Minibinder mutations against L-arabinolactonase

The target is L-arabinolactonase.

Target sequence: MTVEIFSSVPCKLGEGPLWHPVRNQLFWFDILGQKMISKEGDAERTWQFDECHSAAGWVDRDTLLLASETGLWQFDLLTEKRTLLCPLEADNPTTRSNDGRADPWGGFWIGTMGFNADPKAGAIYRFYRGELRQLVPDVTISNAICFAPDRSCAYYVDTEVGRIMRQSLAAEDGWPEGDPTVFLDLSAEDFGVDGAVVDRHGNLWNAQWGAGRVVCYDPNGAVLETISLPTPQTTCPAFGGTTLSTLYITSAADGIDVAPAGCTFVVTTGASGQPEHPVIL

Starting binder sequence: MEERREPQTFIIYDRRDGEDWIARVTVYEYDDDDPDYYRRYYDYEYTNPDGDYREEPFYRRYRRQ

Co-folded model of the target and the binder:
Amino acid sequence: MTVEIFSSVPCKLGEGPLWHPVRNQLFWFDILGQKMISKEGDAERTWQFDECHSAAGWVDRDTLLLASETGLWQFDLLTEKRTLLCPLEADNPTTRSNDGRADPWGGFWIGTMGFNADPKAGAIYRFYRGELRQLVPDVTISNAICFAPDRSCAYYVDTEVGRIMRQSLAAEDGWPEGDPTVFLDLSAEDFGVDGAVVDRHGNLWNAQWGAGRVVCYDPNGAVLETISLPTPQTTCPAFGGTTLSTLYITSAADGIDVAPAGCTFVVTTGASGQPEHPVIL
Amino acid sequence: MEERREPQTFIIYDRRDGEDWIARVTVYEYDDDDPDYYRRYYDYEYTNPDGDYREEPFYRRYRRQ
């Protein structure tokens, strides 16, 4: 496999890649640069904000849900206006949003963390049918939020802990059922367990921050494939392309002043991703 | 100062120290003295099953897009 540069926009903290299936277009964030970035053909576009934004879901062709330090927002791509959908730890000036993803039932899962990765300062929430509900308390660095293709479970990690959890979900409405279990224990490893996505076959692809790679694990936790990236701070993968066989990988330049740190990479895989689910507002 | 839009109210279910809290959040929006900015006033009203109550108001300033 040949890894190429998709975008040379140098993200201080590149994260939250979202393939919009109606637009056939990748959106991603530079969290610490306070901007959302996208590319249409060869034309790159940037939306600058006055607070950190970290994750998105798609609502329709012209509408996104965005997660920020202070809220979940409906964002109109035509007018560039944000409308508040729900406050998100708006009362806490020391936390920000981090990883997030739309779920198969039209909800949106969003994690928070301390700006300085303060121990247990964040949480994971679900926004569903107009209500925000905390699912997991006392999270240091919320990451790896993704969903099995059969809708049976969610995955998530606290990067400080390094254990990817598996959470069974109710078939009717996607709420957690029972206690989570450990899917994959990487706590003894010398890298950060960062963003993840589950492909159409149920395999979990995980960016390993500091190791400069994305690793694919089967549902039993066995390694199927490793993709090496030309920079150590790989943050999050996302499937895209018209067949969902293209893997986009964000990275972070923070603390590294050497190209290609902070670029967004692209590689064609033999696997296919799931279409990202819409958020139903 | 221009007249603000009607406030919005939100329900948030928080878990803190092993207890479930419900936050009713009312949000008001105002113009700022600087036309490049606006402000939001947030009023968080927390309740729990034991009948405890907390109110935590604050505001934040935002730059207009």
């Amino acid at each position: 496999m040949t890894v190429e540069i998709f975008s040379s926009v140098p993200c201080k903290l590149g994260e939250g890649p979202l393939w919009h299936p109606v637009r056939n277009q990748l959106f991603w964030f530079d969290i610490l640069g306070q901007k959302m970035i996208s590319k249409e053909g060869d034309a790159e576009r940037t939306w600058q904000f006055d607070e950190c934004h970290s994750a998105a879901g798609w609502v329709d062709r012209d509408t996104l849900l965005l997660a920020s330090e202070t809220g979940l927002w409906q964002f109109d791509l035509l007018t560039e206006k944000r409308t508040l959908l729900c406050p998100l730890e708006a009362d806490n000036p020391t936390t920000r949003s981090n990883d997030g993803r739309a779920d198969p039932w039209g909800g949106f899962w969003i994690g928070t963390m301390g700006f300085n990765a303060d121990p247990k300062a964040g949480a994971i929430y679900r926004f569903y049918r107009g209500e925000l509900r905390q699912l997991v308390p006392d999270v240091t660095i919320s990451n790896a939020i993704c969903f099995a293709p059969d809708r049976s479970c969610a995955y998530y990690v606290d990067t400080e802990v390094g254990r990817i959890m598996r959470q069974s979900l109710a078939a009717e409405d996607g709420w957690p059922e029972g206690d989570p279990t450990v899917f994959l224990d990487l706590s003894a490893e010398d890298f950060g367990v960062d963003g993840a996505v589950v492909d159409r076959h149920g395999n979990l692809w995980n960016a390993q921050w500091g190791a400069g790679r994305v690793v694919c694990y089967d549902p039993n936790g066995a390694v199927l494939e490793t993709i090496s990236l030309p920079t150590p701070q790989t943050t999050c993968p996302a499937f895209g392309g018209t067949t969902l066989s293209t893997l986009y990988i964000t990275s972070a330049a923070d603390g590294i002043d050497v190209a290609p740190a902070g670029c967004t990479f692209v590689v064609t895989t033999g696997a296919s991703g799931q279409p990202e689910h819409p958020v139903i507002l | 100062m221009e007249e603000r839009r009607e406030p919005q109210t939100f329900i948030i279910y928080d878990r803190r120290d092993g207890e479930d809290w419900i936050a009713r959040v009312t949000v008001y929006e105002y113009d700022d003295d600087d036309p490049d900015y606006y402000r939001r006033y947030y009023d968080y009203e927390y309740t729990n099953p034991d009948g405890d109550y907390r109110e935590e108001p604050f505001y934040r300033r935002y730059r207009r897009q």

All structures here are models, and whether a mutation strengthens, weakens or preserves binding is judged by computation, not measurement.

Compared with the starting binder, which serves as the working design, the I11V/Y13V/F58I variant shows a large loss of predicted affinity. In the binder's first strand, Ile11 makes a backbone hydrogen bond with the target's Leu132, whereas Val11 only grazes that stretch. Val13 keeps the contacts of Tyr13, lying against the target's Glu131 and Arg133 and pairing backbones with its Leu132 and Gln134. In the fourth strand, Phe58 covers the target's Ala90 and Asp91, while Ile58 reaches only Asp91. The binder's Asp20 gains a salt bridge to the target's Arg133, but the loss as a whole cannot be assigned to one mutation.

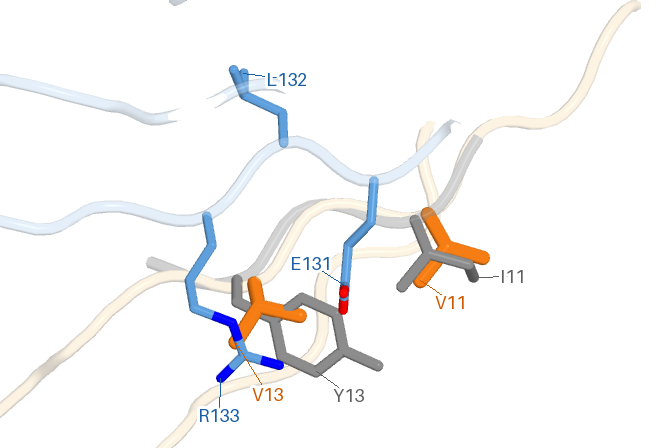
Y13V and I11V beside the target's Glu131, Leu132 and Arg133, with old side chains in gray, new ones in orange and target residues in blue. In every panel, a dashed line is a polar contact in that particular model; the text follows the consensus of the predictions, so the two can differ.

Under Y46V/F58W/R63M, the interface is predicted to become weaker. The binder's Tyr46, in the third strand, hydrogen bonds to the target's Asp91, which valine's side chain cannot do. Trp58 loses the contacts of Phe58, and Met63 loses those of Arg63 with the target's Asp50. The binder also shifts, drawing its Arg60 and Tyr62 off the target's Thr70. The larger tryptophan may fit poorly, but any of the three mutations could contribute.

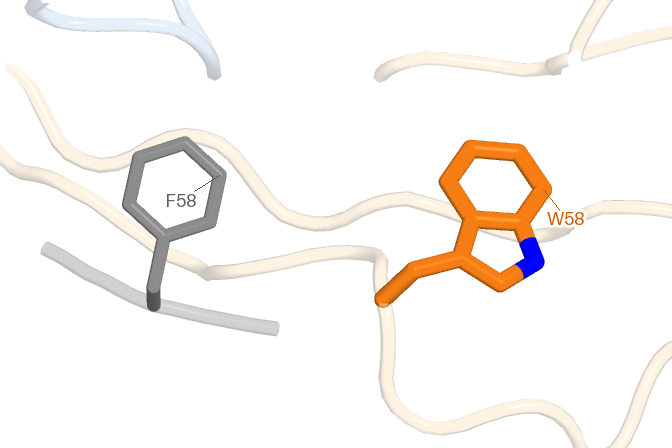
F58W, with the old binder laid onto the new pose and no target residue near enough to draw.

For the Y42A variant, predicted affinity falls sharply relative to the working design. Tyr42, in the binder's third strand, rests its ring on the target's Pro87 and Ala90, and alanine makes no lasting contact with either. New contacts from the binder's Arg60 to the target's Asp50 and Glu51 do not compensate. Aromatic rings stack well against proline, and this single mutation suggests that covering that nonpolar patch is central to the interface.

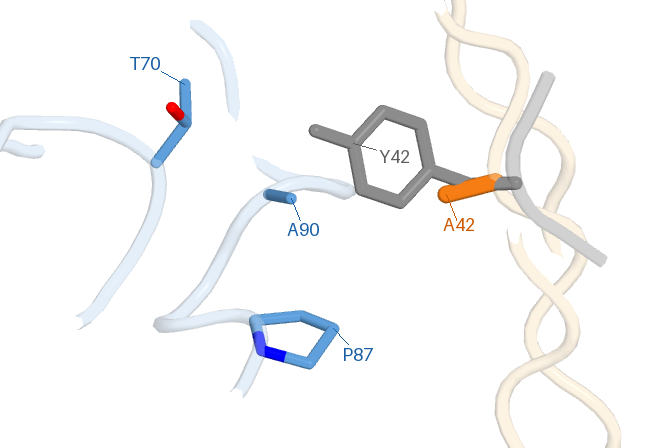
Y42A with the target's Thr70, Pro87 and Ala90.

Modeling suggests that, with R63Y, the binder retains about the same affinity. At this fourth-strand position, both arginine and tyrosine lie against the target's Asp50 and hydrogen bond to it through their backbone. The arginine's charge therefore seems dispensable, although a new salt bridge from the binder's Arg60 to the target's Glu51 could be making up for it. The mutation is not carried forward.

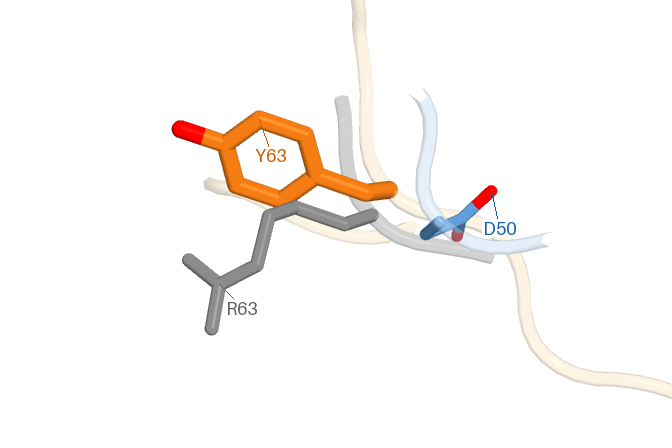
R63Y with the target's Asp50.

With Y13I, the binder is predicted to underperform the working design. Ile13 keeps the backbone hydrogen bonds to the target's Leu132 and Gln134 and still touches its Arg133, but no longer reaches its Glu131. Strand pairing alone appears not to account for what Tyr13 contributes.

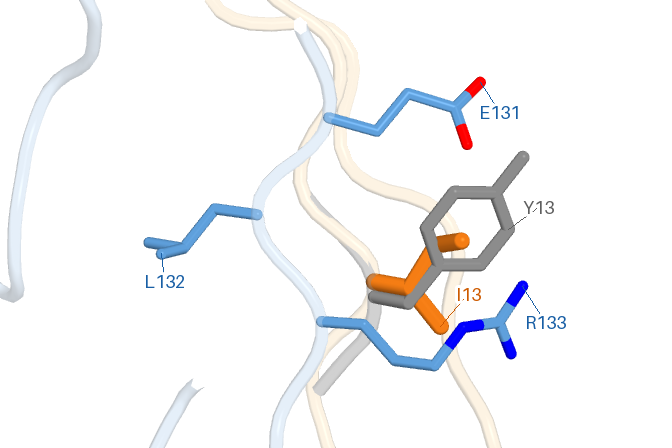
Y13I with the target's Glu131, Leu132 and Arg133.

Once Y13F is introduced, the binder is expected to bind the target more loosely. Phenylalanine also keeps the strand pairing and the contact with the target's Arg133 while losing its Glu131. Only the hydroxyl has been removed, so the polar tip of tyrosine probably suits these charged neighbors. Merely touching Glu131 may not be enough, since Val13 does so in a variant that fares poorly, albeit with other mutations present.

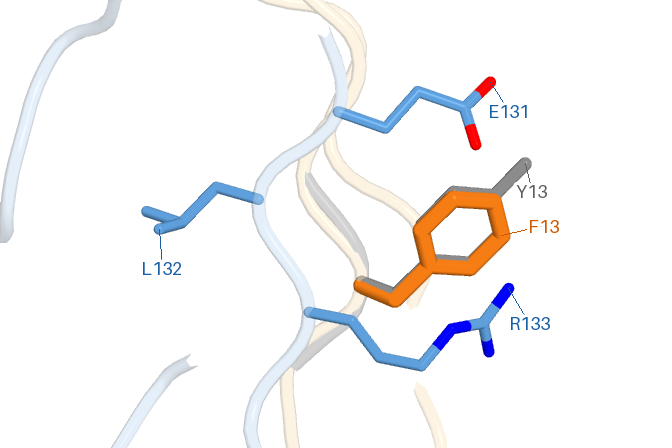
Y13F with the target's Glu131, Leu132 and Arg133.

Against the working design, the binder carrying I11L/Y42F/R63D shows a loss of predicted affinity. Leu11 gives up the backbone hydrogen bond to the target's Leu132. Nearby, the binder's Ile12 leaves the target's Cys86, and new hydrogen bonds form to its Arg133. Phe42 still covers the target's Pro87 and Ala90, as expected with the ring intact. Asp63 puts a negative charge near the target's Asp50 in place of the old contacts. That repulsion and the rearranged first strand are both plausible causes.

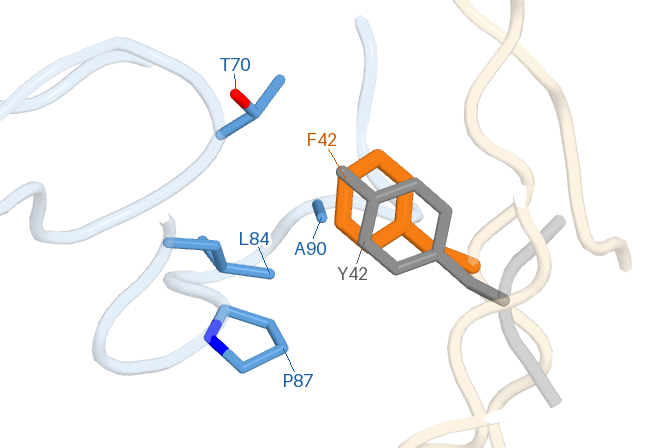
Y42F with the target's Thr70, Leu84, Pro87 and Ala90.

Under R40H/Y62Q/Q65E, the modeled interface becomes much weaker. In the binder's third strand, His40 lies against the target's Trp73, as Arg40 does. In the fourth, Gln62 loses the hydrogen bond from Tyr62 to the target's Thr70. The terminal Gln65 only brushes the target's Gln48, Phe49 and Glu80, and Glu65 stays clear. Histidine may be a poorer partner for the tryptophan ring than a positively charged arginine, and added negative charge may be unwelcome near acidic residues, but neither idea is tested alone.

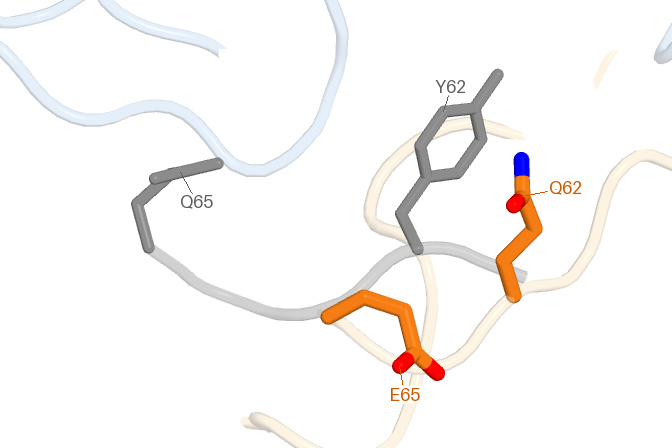
Q65E and Y62Q, with the old binder laid onto the new pose and no target residue near enough to draw.

For the Y62D variant, predicted affinity stays roughly level with the working design. Asp62 loses the hydrogen bond to the target's Thr70 and makes no lasting contact of its own. That bond thus appears to matter little, and its loss alone is unlikely to explain the previous variant. The working design keeps Tyr62.

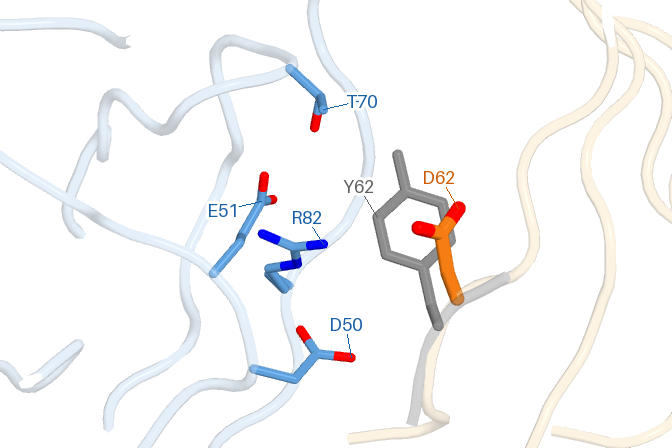
Y62D with the target's Asp50, Glu51, Thr70 and Arg82.

Modeling suggests that, with F10Q/E56R/R60A, the binder loses much of its affinity. No reliable bound arrangement emerges, so only the old contacts can be described. Phe10, in the first strand, spans the target's Leu84, Leu85, Cys86 and Pro87, a largely nonpolar stretch that polar glutamine should suit poorly. In the fourth strand, Arg60 forms a salt bridge with the target's Glu69 and touches its Thr70, and alanine cannot replace that bridge. Glu56 sits near the target's like-charged Asp91, so arginine there seems the least likely cause, though the effects cannot be separated.

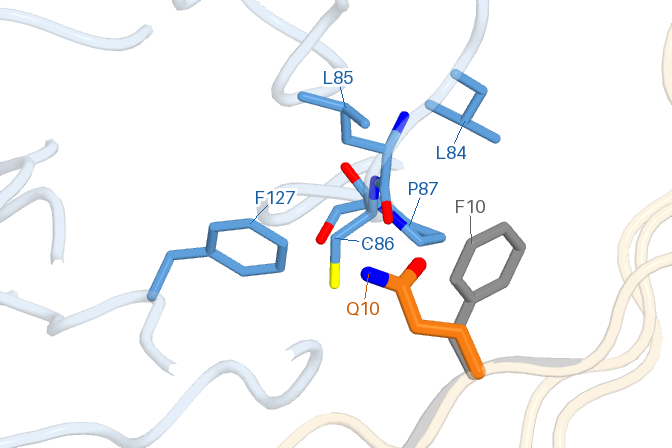
F10Q, with the variant laid onto the earlier design's pose, beside the target's Leu84, Leu85, Cys86, Pro87 and Phe127.

With F58Y/Y62L/Q65K, the binder is predicted to fall far short of the working design. Tyr58 keeps the contacts with the target's Ala90 and Asp91 and adds its Pro93. Leu62 and Lys65 stay off the target, and the binder's Arg63 no longer rests against the target's Asp50. Since position 62 can lose its hydrogen bond at little cost, these contacts do not readily explain so large a drop.

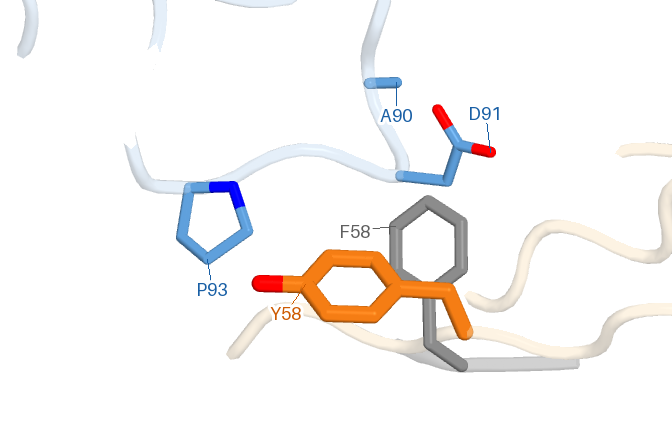
F58Y with the target's Ala90, Asp91 and Pro93.

Once I11H/Y38V/E56F is introduced, the binder is expected to hold the target more loosely. His11, like valine and leucine before it, loses the backbone hydrogen bond to the target's Leu132. The binder's Phe10 and Ile12 lose the target's Leu85 and Cys86, respectively, while its Asp14 and Arg15 make new contacts further along. Val38 gives up a marginal third-strand contact with the target's Arg82. Phe56 removes the like charge near the target's Asp91 but adds no contact. Poorer seating of the first strand is a possible explanation.

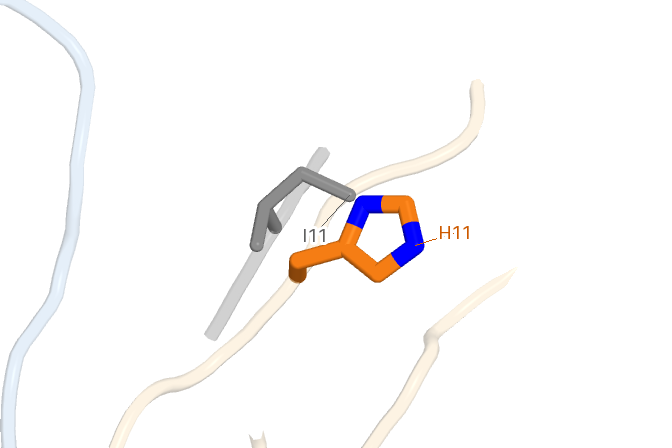
I11H, with no target residue near enough to draw.

Relative to the working design, the binder carrying F58V shows a gain in predicted affinity. Valine keeps the contact with the target's Asp91 and gives up the one with its Ala90, so the contacts do not explain the gain. Valine favors strands, and a compact side chain may sit more easily against this target loop. Ile58 makes the same contact in the first variant, where the accompanying mutations may mask any benefit. F58V is carried into the working design.

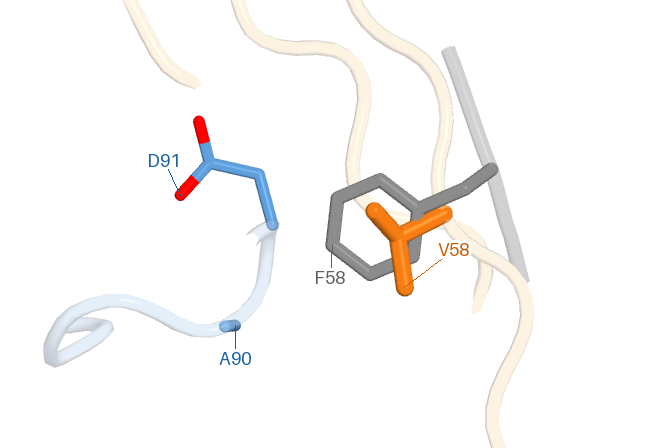
F58V with the target's Ala90 and Asp91.

Under R15Y/R54E/E56K, added to F58V, the interface is predicted to become stronger. In the first strand, Tyr15 loses the backbone hydrogen bond that Arg15 makes to the target's Gln134 but stays against its Pro137, a natural partner for an aromatic ring. Position 54, in the fourth strand, is off the target before and after. Lys56 lies against the target's Asp91 and forms a salt bridge with it, turning a repulsion into an attraction. This is the clearest chemical reason for a gain, though no variant isolates it. All three mutations join the working design.

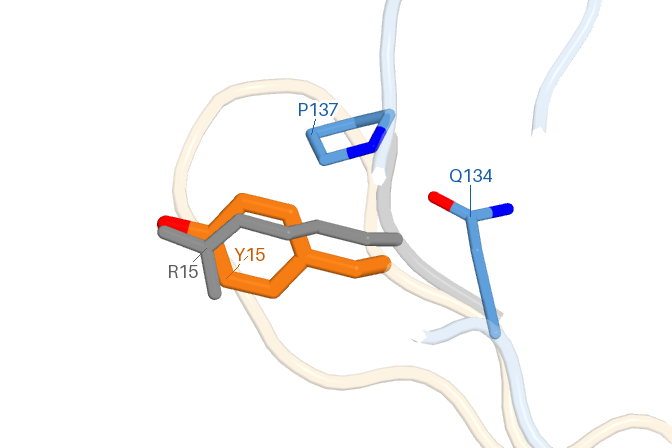
R15Y with the target's Gln134 and Pro137.

For the R5G variant, predicted affinity remains about level with the updated working design. Position 5 is in a binder loop, and neither arginine nor glycine makes a lasting contact with the target, which fits the lack of effect. Arg5 stays.

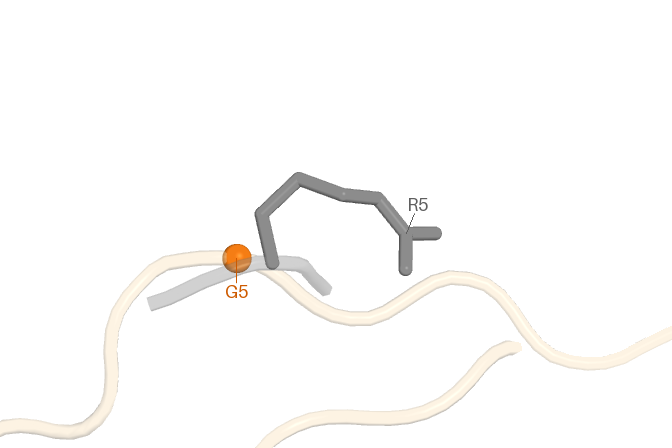
R5G, with no target residue near enough to draw.

The best design overall carries R15Y/R54E/E56K/F58V. It is predicted to bind far better than the starting binder, and its interface is modeled with confidence.

Final binder sequence: MEERREPQTFIIYDYRDGEDWIARVTVYEYDDDDPDYYRRYYDYEYTNPDGDYEEKPVYRRYRRQ

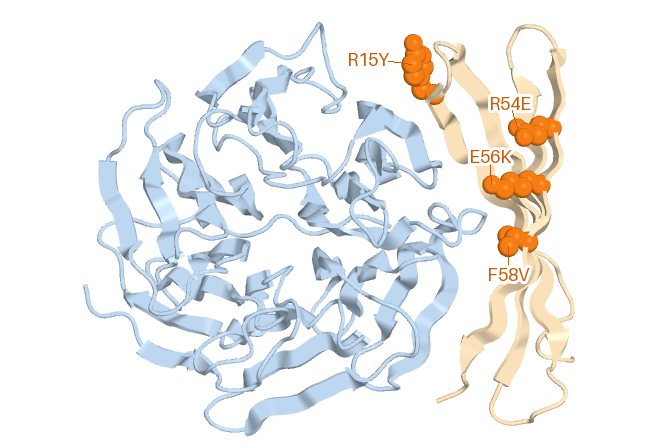
The whole final complex, with the target in pale blue, the binder in pale orange and side chains that differ from the start as orange spheres.

The predictions favor a binder that covers the target's nonpolar stretch from Leu84 to Pro87, along with its Ala90. The binder's Phe10, Ile12, Val25, Val27 and Tyr42 do this, with the firmest evidence for a large side chain, such as an aromatic ring, at position 42. They also favor pairing the first strand with the target's Leu132 and Gln134, with tyrosine at binder position 13 in preference to phenylalanine or isoleucine. Keeping Ile11 is prudent, although its replacements are only tested in combination.

Around the target's Asp91, the predictions favor a compact valine at binder position 58, and the best model adds a positive charge at 56 and hydrogen bonds from Tyr44 and Tyr46 to this loop. That model also keeps the binder's Arg40 against the target's Trp73 and its Arg60 bonded to the backbone of the target's Ala90 and Asn92. Binder positions 5, 62 and 63 each tolerate the single mutation tried. The changes to avoid are stripping the ring from position 42 or the hydroxyl from 13 and, less certainly, making position 10 polar, enlarging 58, or placing acidic side chains close to the target's Asp50 and Asp91.